User: The target is RecU, a Holliday junction resolvase from Lactobacillales, and the binder is a 71-residue minibinder.

Target sequence: MVIRYPNGQSTTYDDGKKQKMQEKLIKPKTYANRGMRFEEAINESNLYYLNRKLAVIHKKPTPIQIVKVDYPRRSAAVIKEAYFREASTTDYNGVYQGQYIDFEAKETQNKTSFTFKNFHPHQIKHMEDCLEQAGLCFVLLWFSSLQRCFFLDSKCLVSQWHLQ

Starting binder: MILFPFLALLDPEFKYQNYIFQVVLKLLSDSGSDDGEFELSVDEDDEYYIATVTVKGKTTTYRYKKSDFEQ

What is the site like?

Advisor: It spans a largely hydrophobic set of target strands, including I57, Y96, F150 and F151, the helix carrying Y49, and the loop around T112. The binder meets it with an N-terminal loop, a helix, and another loop leading into a strand. The structures and outcomes are computed rather than measured, with effects on binding predicted by scoring computational models of the interface. Each trial edits the best binder so far, called the parent sequence.

User: What does I2Y+T60V+Y64I do?

Advisor: It scores far below the parent sequence. Binder I2 rests against target E44 and S45, whereas tyrosine only grazes target Y5 and R34 in a different pose. Neither strand position has a steady contact before or after, so I2Y is a plausible but unproven cause.

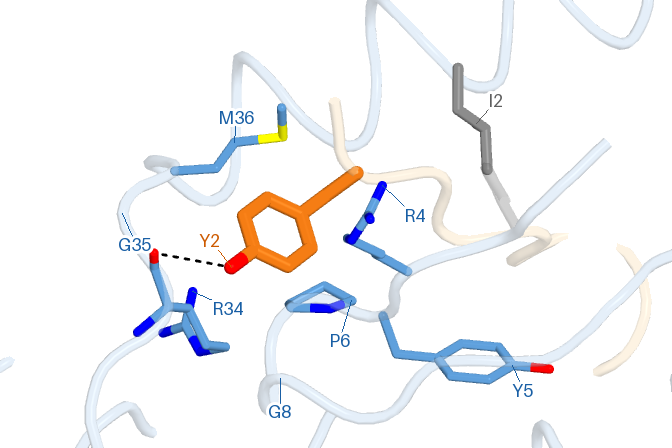
I2Y near target Y5 and R34, with the old binder overlaid on the new pose (old side chain gray, new orange, target residues blue). These views use one predicted model apiece and draw its polar contacts as dashes; the text goes by what most predictions agree on, which may be fewer bonds.

User: And D35L+E37Q+E44F?

Advisor: This is predicted to be strongly deleterious, with no reliable pose. Glutamine lacks the charge behind binder E37's salt bridge to target K111, while the other edits put hydrophobic groups where there is little contact. Either could contribute.

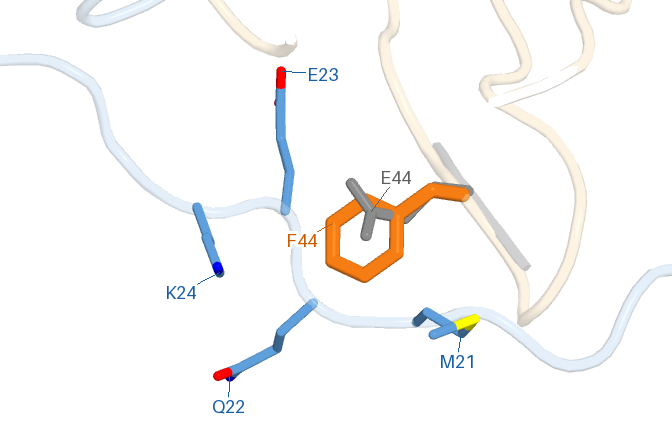
E44F overlaid on the earlier pose, near target Q22 and E23.

User: How about I2F+F14I+E39T?

Advisor: It is expected to hurt badly, and the binder cannot be placed confidently. The edits alter the side chains touching target E44, S45 and F151, plus one skimming target T112, but their effects cannot be separated.

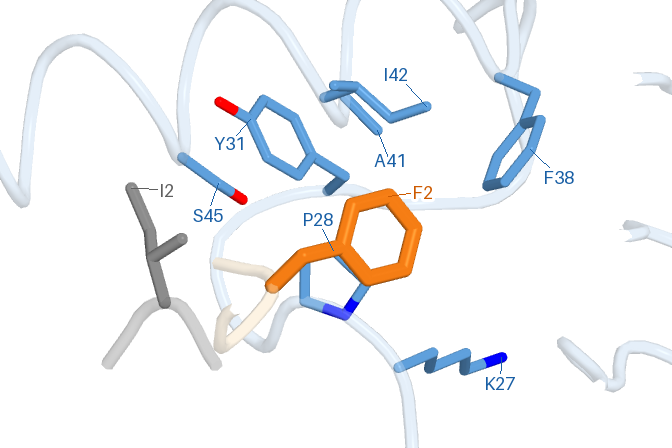
I2F overlaid on the earlier pose, near target F38, I42 and S45.

User: What about F14I alone?

Advisor: F14I is predicted to weaken binding. The binder helix's phenylalanine lies against target F151, but isoleucine merely brushes target K27. The pose shifts and, despite gains elsewhere, binder F4 leaves target Y49 and I57. The ring may help seat this particular parent sequence.

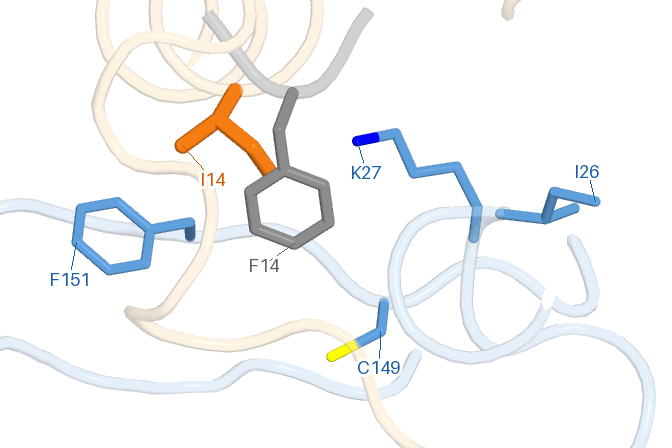
F14I with target K27 and F151.

User: What happens with Y19G+E37D+D45N?

Advisor: It scores far below the parent sequence and has no dependable pose. Aspartate shortens binder E37's reach toward target K111. Binder Y19 and D45 have no steady contacts, though glycine could destabilize the helix.

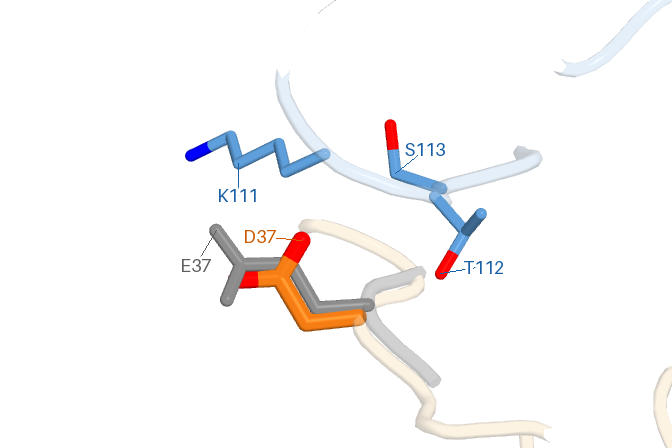
E37D overlaid on the earlier pose, near target K111 and T112.

User: And F6G+E44D+T61S?

Advisor: The set is predicted to be deleterious. Binder F6 nestles against target Y96, I101 and L136, while glycine hardly reaches Y96. Binder D44 gains a salt bridge to target R148, but the shifted pose loses the bridge to target K111 and a backbone hydrogen bond to target T112. The losses seem to outweigh the gains.

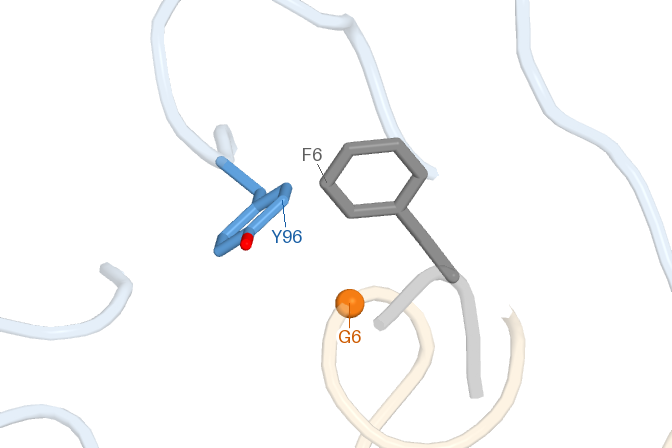
F6G near target Y96, with the old binder overlaid on the new pose.

User: How does I2T+D43E+Y62W fare?

Advisor: Binding is predicted to weaken sharply, with no trustworthy pose. Threonine offers less nonpolar surface where binder I2 meets the target helix. The strand edits replace residues without steady contacts, so the cause stays unclear.

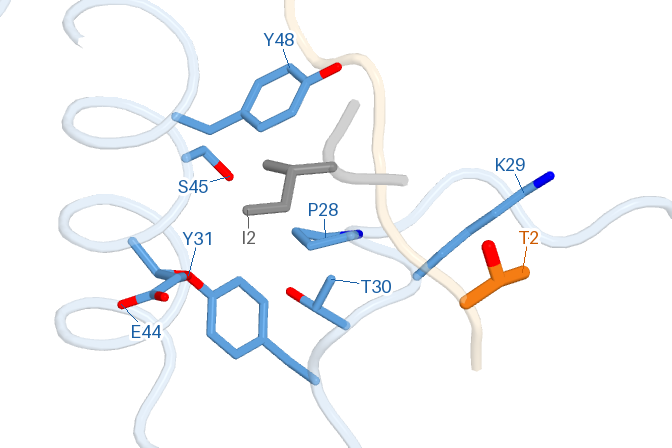
I2T overlaid on the earlier pose, near target E44, S45 and Y48.

User: What about Q17L+Q22E+L25V+E37D?

Advisor: These edits are expected to hurt greatly, and no clear pose emerges. In the parent sequence, Q17 touches target F150, and L25 touches target F114 and F116. Valine is shorter and less suited to a helix, which may compound the shortened acid at binder position 37.

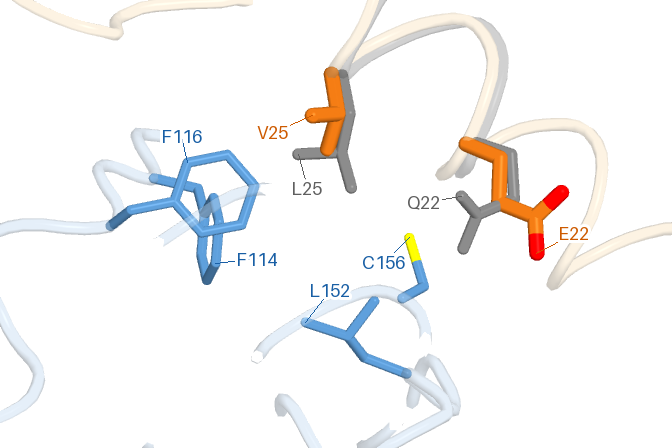
L25V and Q22E overlaid on the earlier pose, near target F114, F116, L152 and C156.

User: And L7F+F14I+F21M?

Advisor: This is predicted to be beneficial and becomes the parent sequence. Binder F7 keeps leucine's contact with target Y96, though not Y49, and I14 now holds onto target F151. Flexible binder M21 retains target F143 and F150, trading F114 and L141 for L152. As the pose shifts, binder M1 and L3 reach target Y48, while binder F4 leaves target Y49 and I57. Since F14I alone scores lower, its effect appears to be offset or changed by the accompanying edits.

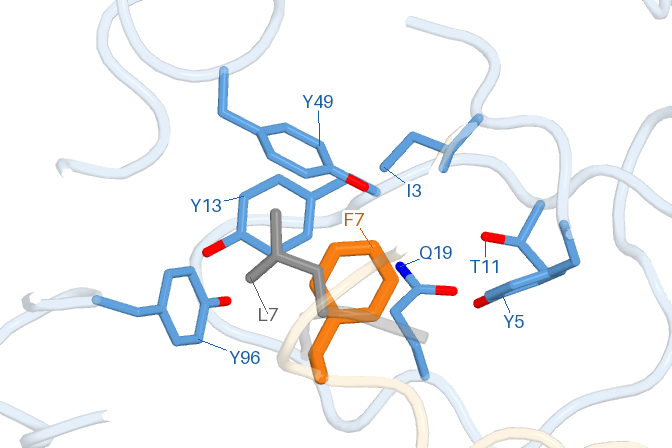
L7F with target Y13, Y49 and Y96.

User: What does D11T do?

Advisor: It is predicted to be neutral and is not kept. Binder D11, in a loop, only skims target Y5, and threonine has no steady partner. The position looks peripheral, although binder L9 loses touch with target L136.

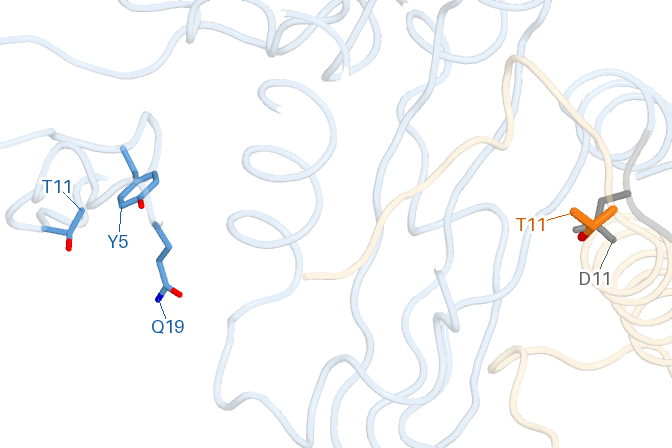
D11T with target Y5, T11 and Q19.

User: And Y64E?

Advisor: Y64E scores above the parent sequence and is carried forward. Neither side chain at this binder strand position steadily touches the target, so the contacts do not explain the gain.

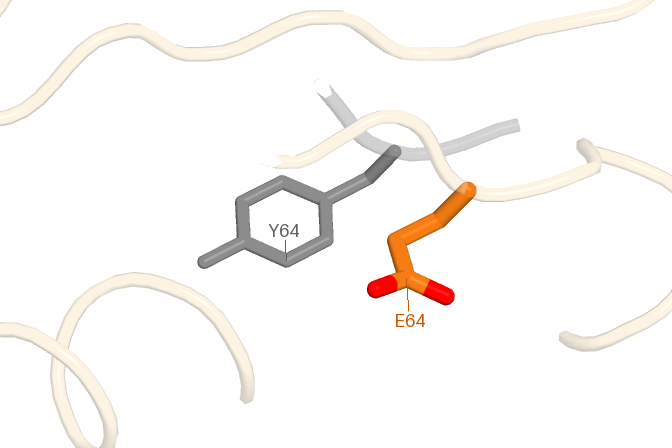
Y64E, with no target residue close enough to draw.

User: How about M1F+L9A+M21H+F38E?

Advisor: It is predicted to be highly deleterious, leaving the pose uncertain. Binder L9 lies against target L136 and F151, while binder M21 and F38 both meet target F143. Shrinking the leucine and making the others polar or charged probably undermines hydrophobic packing, though M1F may also matter.

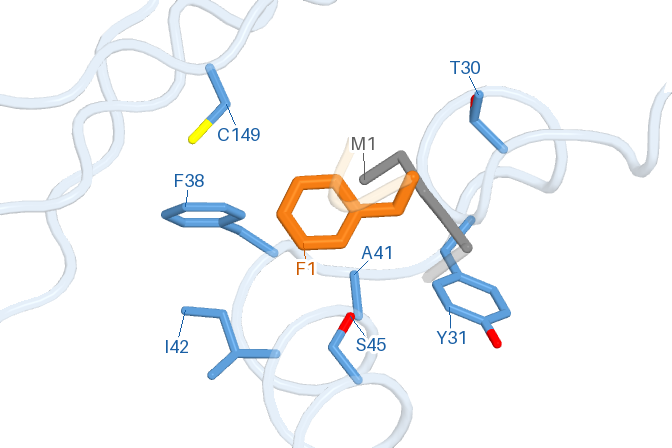
M1F with target F38, A41 and I42.

User: What about F4A+F6V+I14R+L25Q?

Advisor: This trial scores far below the parent sequence. In a shifted pose, binder A4 trades target P6 and L25 for Y49, and binder V6 trades target L140, C149 and F151 for Y96. Binder R14 scarcely reaches target F151, and binder Q25 exchanges target F114, L152 and Q160 for C156. Smaller or more polar side chains seem a poor match for these mostly nonpolar surfaces.

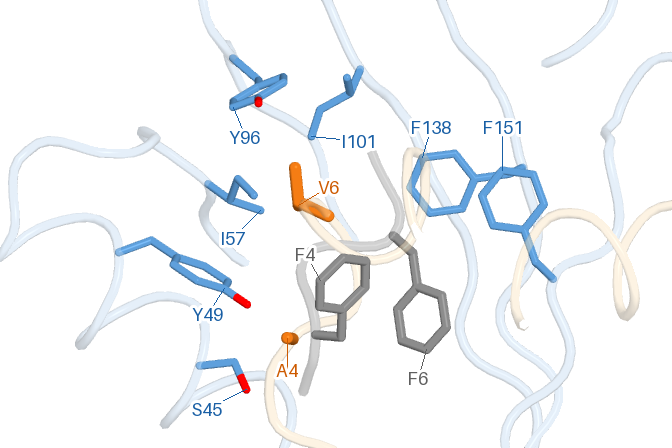
F6V and F4A with target Y49, I57 and Y96.

User: And F4N+I20V+S29P?

Advisor: A large loss of binding is predicted. Binder N4 gives up target P6 and L25 for a backbone hydrogen bond to target Y49, which binder F7 no longer touches as the pose moves. Binder V20 gains target F150, but proline at position 29 may distort the binder helix.

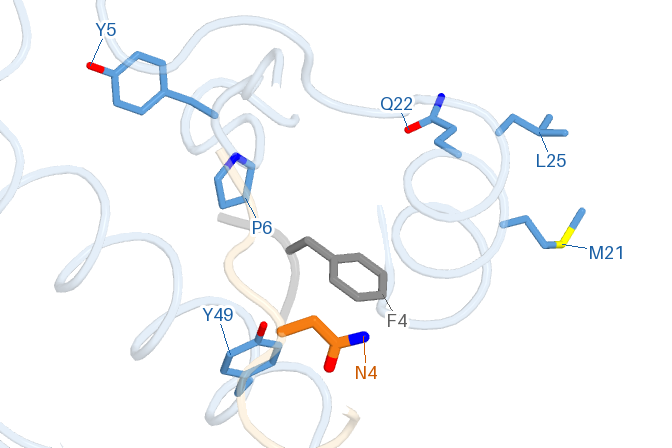
F4N with target P6, L25 and Y49.

User: What happens with F7E+Q22E+G36T?

Advisor: The combination is expected to hurt. Binder F7 by now contacts target Y49, A55, I57, Y96 and I101; glutamate keeps only Y96 and hydrogen bonds to target Y5. Binder E22 still touches target C156, but binder T36 loses glycine's backbone bond with target F114 in the shifted pose. Both charge in a hydrophobic patch and a less flexible loop could be costly.

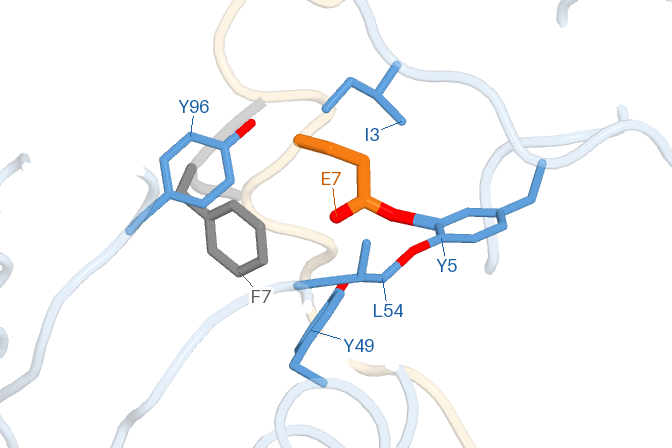
F7E near target Y5, Y49 and Y96, with the old binder overlaid on the new pose.

User: How does F4M+L9I+Q17H fare?

Advisor: It scores below the parent sequence. Binder I9 preserves leucine's contacts, while binder M4 swaps target P6 and L25 for a backbone bond to Y49. Binder H17 stays against target F150 but leaves F151, bonding to target C149's backbone instead. That suggests positions 4 or 17, without isolating either.

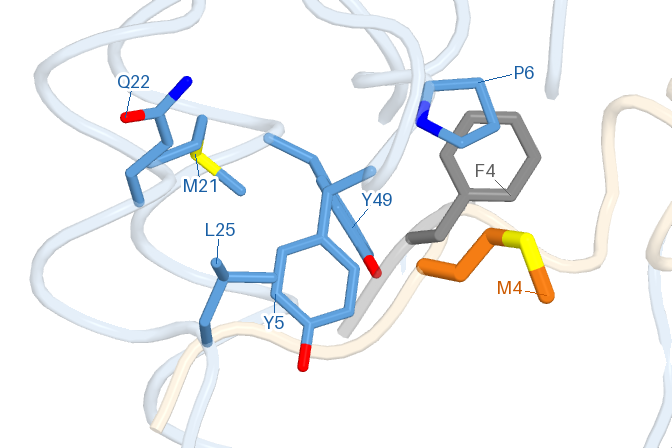
F4M with target P6, L25 and Y49.

User: And A8N+K26E+S31A+E39D?

Advisor: These edits are predicted to strengthen binding and are all kept. None of the old residues has a steady contact; binder E26 and D39 now just graze target Q160 and T112, respectively. Elsewhere, binder F6 gains target Y49, and binder E13 forms a salt bridge with target R148. The benefit may be indirect and cannot be assigned to one edit.

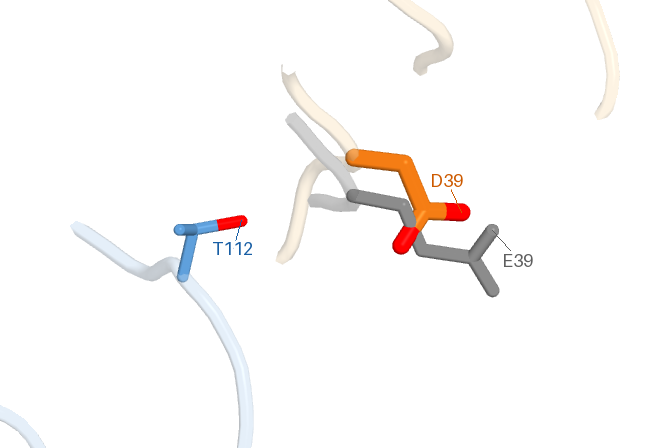
E39D with target T112.

User: Which design is best overall?

Advisor: The one carrying L7F+A8N+F14I+F21M+K26E+S31A+E39D+Y64E, which scores far above the start and has a confidently predicted interface.

Final binder: MILFPFFNLLDPEIKYQNYIMQVVLELLSDAGSDDGEFDLSVDEDDEYYIATVTVKGKTTTYREKKSDFEQ

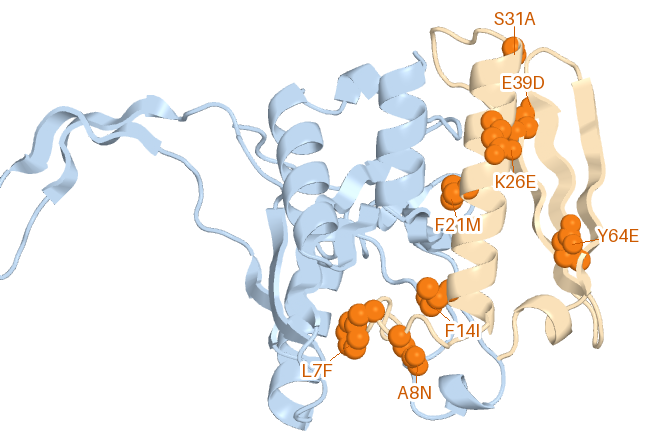
The final complex, with the target pale blue, the binder pale orange and side chains that differ from the start as orange spheres.

User: What does this target want from a binder?

Advisor: The predictions favor large hydrophobic side chains in the binder's N-terminal loop: aromatics at 6 and 7 against the patch around target Y49 and I57, and leucine at 9 against target L136 and F151. Along the binder helix, they favor nonpolar I14, M21 and L25 facing target F151, F143 and F114, respectively, with binder Q17 and N18 hydrogen bonding to the target backbone. Binder G36 and F38 pair with the backbone of target F114 and T112, while acidic binder E13 and E37 meet target R148 and K111.

They disfavor shrinking the hydrophobic anchors to very small residues or making them polar, replacing binder I2, F4 or E37, and putting glycine or proline in the helix. Those cautions come from combined edits, so each remains an inference.